Designing a minibinder against a C40 family peptidase

The target is a C40 family peptidase from Streptomycetaceae.

Target sequence: MAVSWALKQRGGRYRLGGDCTDALGENPAHWCDCSSLMQQAYRTAGVSIPRTTYDQADTGTRIGIDRPEPGDLVFNPGSAGSDARPGHVGMYIGHGLIIEAPRSGLTTRLVTYDSWRDSTSHLTRITEVRRVVDR

Starting binder sequence: QELEEKQKKTFDKINELFDRLLRMLFEGDKSSGEAKEVYIEALKIIEASIEFMKKNGFNSPSFEEELYHDMQLIKYMYSALKKASQ

Structure prediction before any mutation:
């Protein structure tokens, strides 16, 4: 449910602070940022998670970075965070892929899990994986 | 305005093609014929968009970055589908 909803938001424009309630519409206040995409995806599954990336990084169960499952939240520092306080988040959707709302000027998109996990840039390197709900 | 409309149309079409590749990937379909057609079509659209910007003198680093990203992603998904069909 959360994964399939997030996938339907591909192509949506990015707005820092956008609430992601109309990601593909014309009102920028309702576009997604990295964490509101996660929040709205889980809301469609009846699950409430925090609004900010920083608080989402403490949500649920910590998962080893070699064992993501669809729905898991994947974190990196991004330009606004650090290893200890990651500022960017995406969702693992299976098959080695992450969906993310990356930044202003780009649209919601897929990236490979290995492009984050194996990155030499500390800004992109995975700091944490979180499972919001137990299976 | 003209660049924005071209950008939207381009990514709408690319996303449609991604949807087809994603369905093939998640369903475990071993048919590579449709995957190859989608891959070729996606690359044609990306190449045409780059030529459009060059021909019209547009310099949009964000549009170019997204096109390059989509090209790498298309190659990844096609490679994964080819591997699964072996």
């Amino acid at each position: 449910m959360a994964v399939s909803w997030a996938l339907k938001q591909r192509g949506g424009r990015y707005r820092l602070g956008g609430d992601c309630t109309d990601a593909l519409g014309e009102n920028p206040a309702h576009w997604c940022d990295c964490s509101s995409l996660m929040q709205q995806a889980y809301r469609t599954a009846g699950v409430s998670i925090p609004r900010t990336t920083y608080d989402q990084a403490d949500t649920g169960t910590r998962i080893g970075i070699d064992r993501p499952e669809p729905g898991d939240l994947v974190f990196n520092p991004g330009s606004a965070g650090s290893d200890a306080r990651p500022g960017h988040v995406g969702m693992y959707i299976g098959h080695g892929l992450i969906i993310e709302a990356p930044r202003s000027g780009l649209t919601t998109r897929l990236v490979t899990y290995d492009s984050w996990r194996d990155s030499t840039s500390h800004l992109t390197r995975i700091t944490e994986v979180r499972r919001v709900v137990d299976r | 305005q003209e660049l924005e409309e071209k950008q939207k149309k381009t990514f709408d079409k690319i996303n449609e093609l991604f949807d087809r590749l994603l369905r093939m990937l998640f369903e475990g379909d071993k048919s590579s014929g449709e995957a190859k057609e989608v891959y070729i079509e996606a690359l044609k659209i990306i190449e045409a968009s780059i030529e459009f910007m060059k021909k019209n003198g547009f310099n949009s680093p964000s549009f170019e970055e997204e096109l390059y990203h989509d090209m790498q992603l298309i190659k990844y998904m096609y490679s994964a589908l080819k591997k699964a069909s072996q």

All structures and outcomes here come from comparing computed predictions, and none is measured.

The first variant is Asn15→Leu + Ala80→Arg. In the binder's first helix, Asn15 rests against target Arg10 and hydrogen bonds to its backbone, while Ala80, in the third helix, has no steady partner. Following these changes, the binder is predicted to bind more tightly, and it becomes the current lead. Leu15 gives up the hydrogen bond but still touches Arg10, and Arg80 reaches target His95 and bonds to its backbone. That extra reach may explain the gain, though neither change is tested alone.

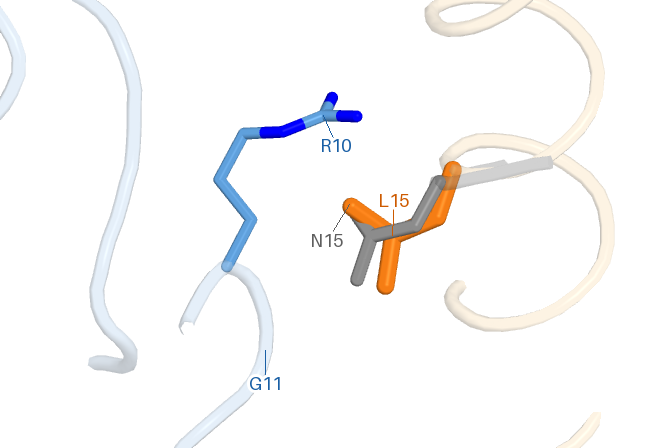
Asn15→Leu beside target Arg10 and Gly11, with the old side chain in gray, the new one in orange and target residues in blue. Here and below, any dashes link polar atoms that lie close in one sampled model; the text follows the consensus of the predictions, so the two can differ.

Next comes Asp19→Gln + Leu25→Met + Arg80→Gly. Asp19 forms a salt bridge with target Arg10, and the other two contact target His95. Think of this trio as a large downgrade to predicted binding. The binder can no longer be placed reliably on the target. Losing a charge pair and putting flexible glycine in a helix could both contribute.

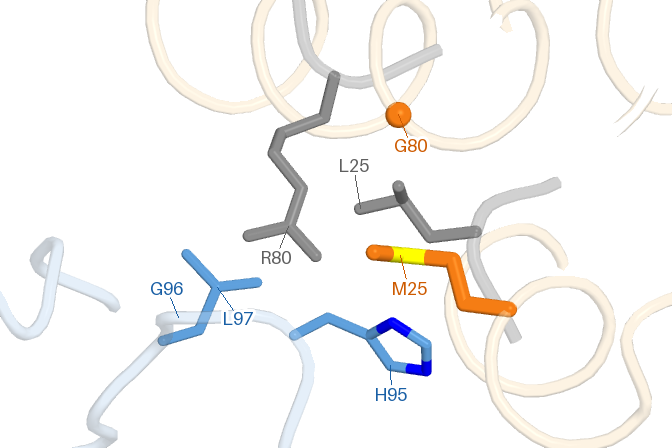
Leu25→Met and Arg80→Gly near target His95, Gly96 and Leu97.

Leu15→Ile + His69→Phe + Leu73→Thr replaces the leucines touching target Arg10 and Leu110, along with a histidine that lies against target Arg109 and Val111 and bonds to the Leu110 backbone. Predicted affinity afterward is about unchanged, so the current lead stays. Ile15 still meets Arg10, Phe69 only grazes Arg109, and Thr73 now bonds to the Leu110 backbone, perhaps making up for the bond lost at position 69.

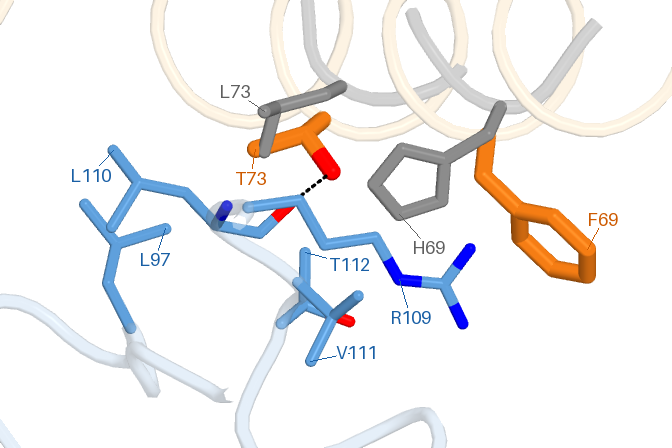
Leu73→Thr and His69→Phe facing target Leu97, Arg109, Leu110 and Val111.

Arg80→Phe swaps out the arginine that touches target His95 and bonds to its backbone. Given this change, the binder is expected to bind worse. Phe80 still leans on His95, but its ring cannot donate that hydrogen bond, and binder Tyr76 loses contact with target Gly96. Bulk alone seems a poor substitute for arginine's polar tip here.

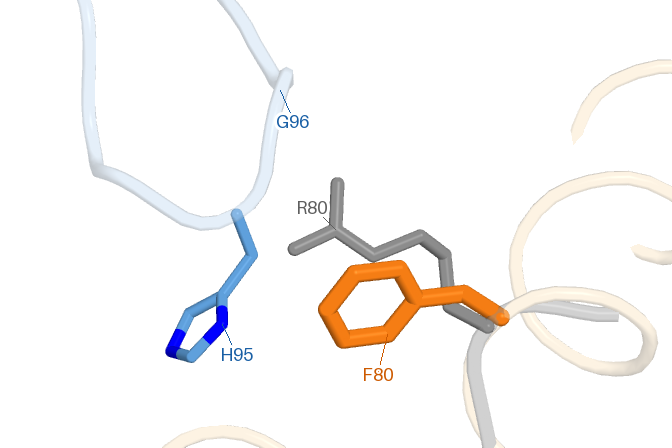
Arg80→Phe beside target His95 and Gly96.

Leu73→Ile reshapes a third-helix side chain that rests on target Leu110. As I read the prediction, it is a non-event for binding. Ile73 touches target Val111 as well as Leu110, and binder Met77 meets target Leu97, but the added contacts bring no clear benefit and the current lead stands.

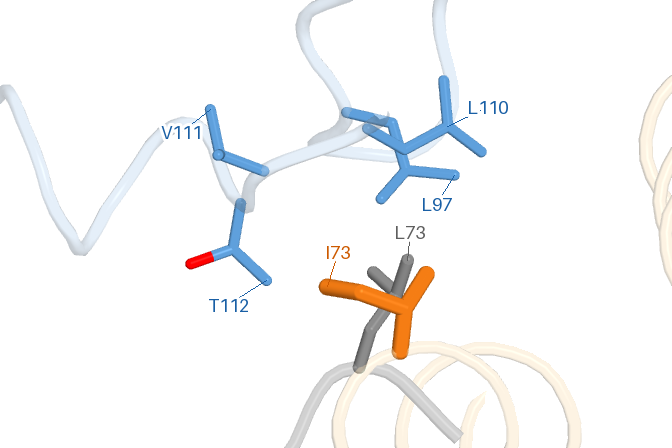
Leu73→Ile among target Leu97, Leu110, Val111 and Thr112.

Ser62→Asp puts a negative charge at a third-helix position with no steady target contact. Introduce it and what you get is an improvement in predicted binding. Asp62 forms a salt bridge with target Arg103 and sits against Gly105 in the same loop, while binder Glu66 engages target Thr107 more fully. The new charge pair is the likely reason, and this variant becomes the current lead.

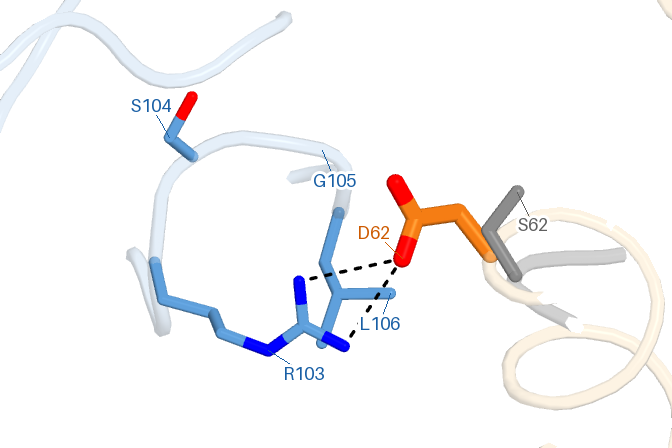
Ser62→Asp beside the target loop from Arg103 to Leu106.

Leu15→Ile + Leu73→Glu alters the leucines that contact target Arg10 and Leu110, respectively. Following this pair, the binder is predicted to bind far less tightly, and no dependable bound arrangement emerges. Since Ile15 is tolerated in an earlier combination, suspicion falls on Glu73. Leucine, isoleucine and threonine are all uncharged, whereas burying a carboxylate against a nonpolar patch is usually costly.

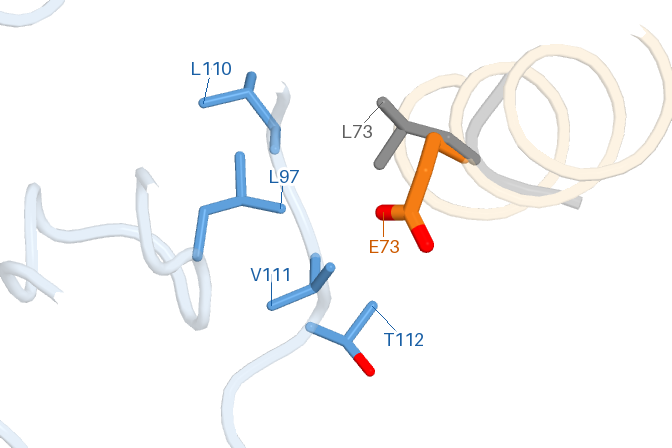
Leu73→Glu near target Leu97, Leu110, Val111 and Thr112.

In Ala48→Gly + Glu66→Phe, the alanine belongs to the second helix and has no steady target contact. Glu66 lies against target Leu106 and Thr107, bonding to the threonine's backbone and side chain. Think of the pair as a downgrade to modelled binding. Neither new residue holds a target contact, and binder Phe26 loses target Leu7, although binder Phe11 and Leu22 gain contacts. The cost could come from the lost hydrogen bonds or from glycine loosening the helix.

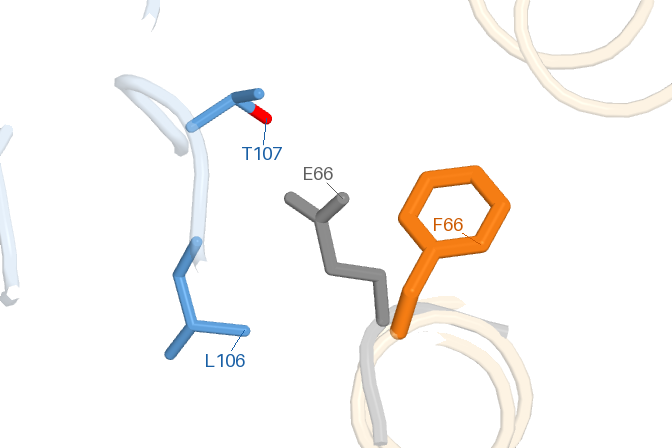
Glu66→Phe beside target Leu106 and Thr107.

Glu66→Asp + His69→Met shortens the acid that bonds to target Thr107 and replaces the histidine that bonds to the backbone of target Leu110. Computed affinity after these changes is sharply reduced. There is no trustworthy complex to inspect, but methionine cannot supply histidine's hydrogen bond, and the shorter acid might add to the trouble.

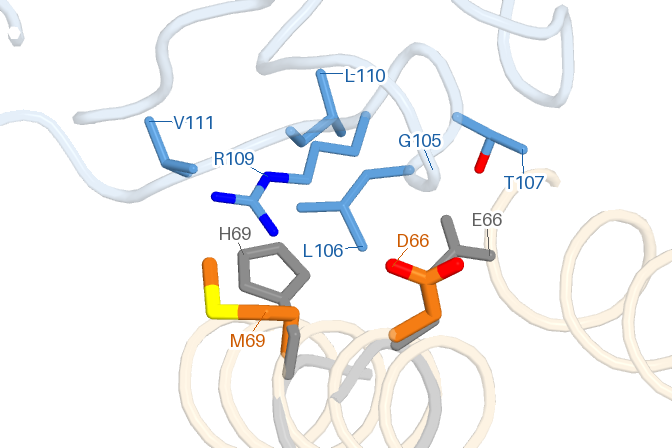
Glu66→Asp and His69→Met near target Thr107, Arg109 and Leu110, with the variant laid onto the earlier design's pose.

Glu37→Ser + His69→Asn + Leu73→Ile combines a second-helix position that has no steady partner with the two residues gripping target Leu110. Given these changes, the binder is expected to bind better, and all three pass into the current lead. Asn69 keeps the backbone hydrogen bond with a smaller side chain, Ile73 spans target Leu97, Leu110 and Val111, and binder Glu65 gains a salt bridge to target Arg109. Ile73 alone made little difference earlier, so asparagine may let it settle closer, though a role for Ser37 cannot be excluded.

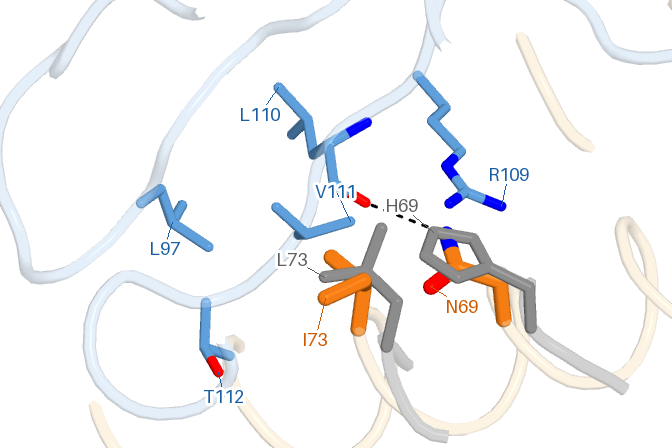
His69→Asn and Leu73→Ile facing target Leu97, Arg109, Leu110 and Val111.

Phe26→Ala + Asp62→His + Ile73→Thr involves three sites: the ring against target Ile93 and His95, the salt bridge to target Arg103, and the nonpolar contact around target Leu110. The way I see it, the set is a non-event for predicted binding, and it is not kept. Ala26 hardly reaches His95 and the salt bridge goes, but His62 and Thr73 bond to the backbones of target Gly105 and Leu110, respectively. Gains and losses may roughly cancel.

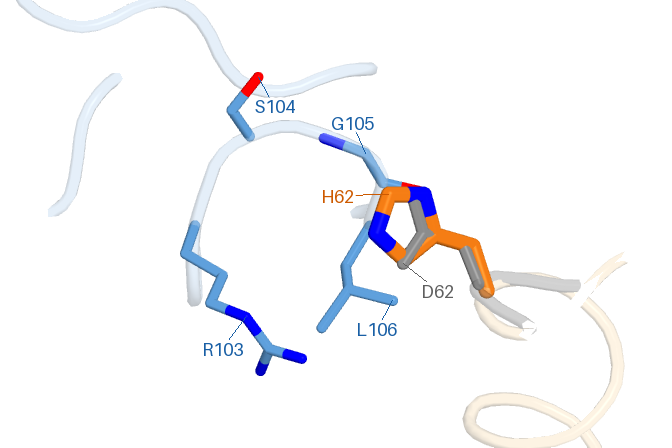
Asp62→His beside target Arg103, Ser104, Gly105 and Leu106.

Lys55→Ser trims a second-helix residue that makes no lasting contact with the target. Introduce it and you get no real shift in predicted binding. Serine finds no partner either, which probably explains the result, and the current lead keeps its lysine.

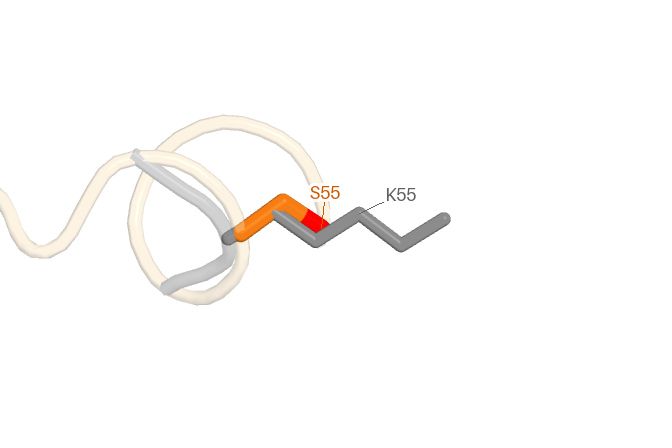
Lys55→Ser, with no target residue close enough to be drawn.

Asp62→Glu + Glu65→Ala + Glu66→Asp reworks the binder's acidic cluster. Asp62 pairs with target Arg103, Glu65 with target Arg103 and Arg109, and Glu66 bonds to target Thr107. Following these changes, the binder is predicted to bind about as tightly as the current lead, which stays. Asp66 preserves the Thr107 bonds, but the cluster's salt bridges disappear. Binder Phe18 picks up target Arg10 and Leu110, yet the contacts do not fully explain why the loss costs so little.

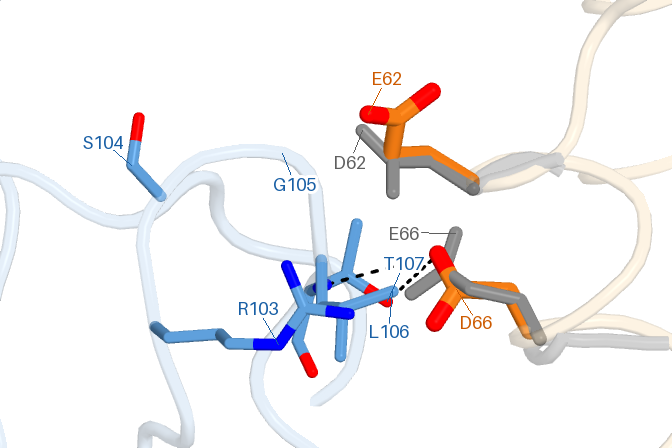
Glu66→Asp and Asp62→Glu along the target loop from Arg103 to Thr107.

Tyr76→Asp removes a third-helix ring that covers target Gly96, Leu97 and Thr112 and bonds to the backbone of target His95. Think of it as a neutral change for modelled binding, and one that is not carried forward. Asp76 touches only Thr112, while binder Met77 takes up contact with Leu97, possibly covering for the missing ring.

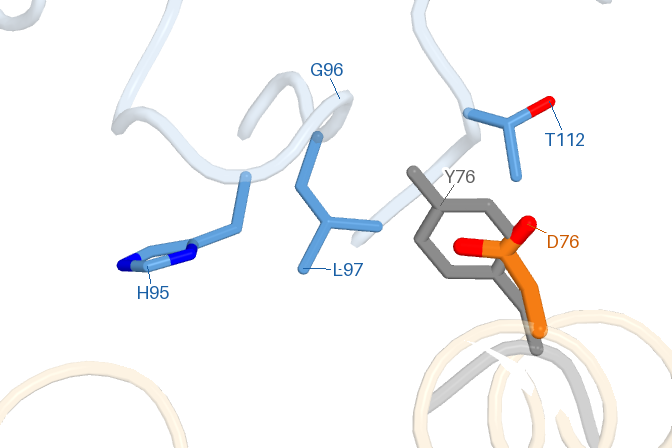
Tyr76→Asp near target His95, Gly96, Leu97 and Thr112.

Glu66→Phe now appears alone, replacing the acid that touches target Leu106 and bonds to target Thr107. Predicted affinity after the change is improved, making this the current lead. Phe66 merely brushes Thr107, so its own contacts do not explain the gain. The binder may seat itself differently, since its Phe18 gains target Arg10 and Leu110 and its Asn69 gains target Arg109, while a few other contacts drop away. The earlier decline with Phe66 could therefore reflect Gly48 or the different residues then at positions 69 and 73.

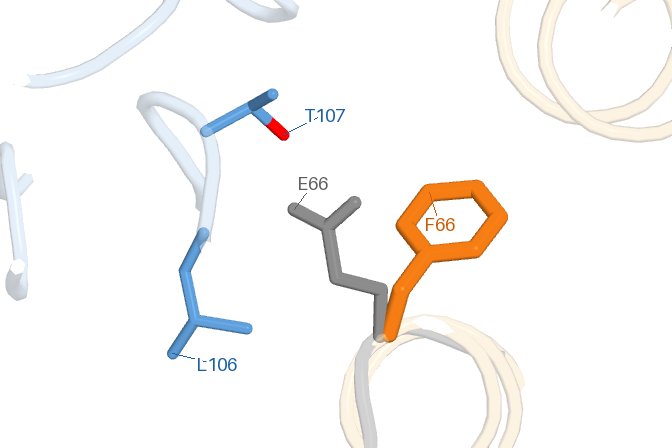
Glu66→Phe next to target Leu106 and Thr107.

The next variant is Phe11→Tyr + Phe26→Gln + Asn69→Phe. Phe11 touches target Gly11 and Thr107, Phe26 nestles against target Leu7, Ile93 and His95, and Asn69 bonds to the backbone of target Leu110. Given all three changes, the binder is expected to bind much worse. Tyr11 adds a bond to the Gly11 backbone, but Gln26 scarcely meets its patch, Phe69 touches Leu110 without the hydrogen bond, and binder Asp62 loses its salt bridge. These losses together probably outweigh the gains.

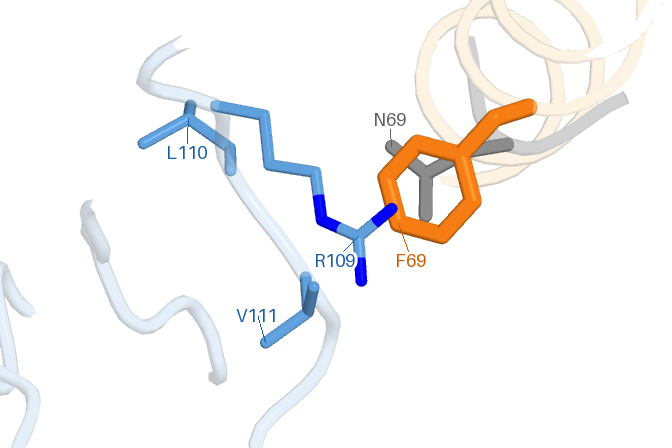
Asn69→Phe against target Arg109, Leu110 and Val111.

Leu15→His + Phe18→Tyr + Met77→Lys makes three nonpolar residues more polar. Leu15 touches target Gly11, Phe18 touches target Arg10 and Leu110, and Met77 has no steady partner. As I read the prediction, this is a large loss for binding, with no reliable placement on the target. Polar groups may be unwelcome in these surroundings, but no single change can be blamed.

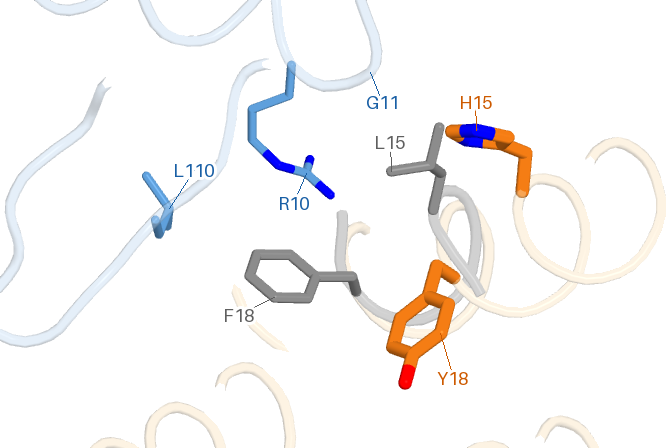
Leu15→His and Phe18→Tyr near target Arg10, Gly11 and Leu110, with the variant laid onto the earlier design's pose.

The best design overall carries Asn15→Leu + Glu37→Ser + Ser62→Asp + Glu66→Phe + His69→Asn + Leu73→Ile + Ala80→Arg. It is predicted to bind far better than the starting binder, and its interface is modelled with confidence.

Final binder sequence: QELEEKQKKTFDKILELFDRLLRMLFEGDKSSGEAKSVYIEALKIIEASIEFMKKNGFNSPDFEEFLYNDMQIIKYMYSRLKKASQ

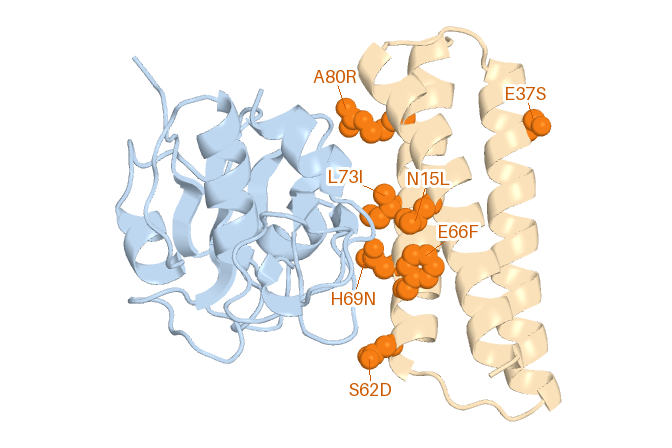
The whole final complex, with the target in pale blue, the binder in pale orange and side chains that differ from the start as orange spheres.

The predictions favor a largely nonpolar interface built from the binder's first and third helices. Binder Phe18, Leu22 and Ile73 gather around target Leu110, Phe11 and Leu15 cover target Gly11, and Leu25 and Phe26 meet target His95. They also favor a hydrogen bond to the Leu110 backbone, supplied by binder Asn69, though threonine at 73 can make one too. Around the edges, they prefer aspartate at binder position 62, facing target Arg103, and arginine over phenylalanine at 80. Binder Asp19 and Glu65 pair with target arginines as well, but neither is tested alone. Position 76 can do without its ring, and in the final setting position 66 does better with phenylalanine than glutamate.

The warnings come from combined changes and are less certain. The predictions favor avoiding a charge at binder position 73, glycine within the helices, several polar replacements at once on the nonpolar face, and any change that leaves the backbone of target Leu110 without a hydrogen bond partner.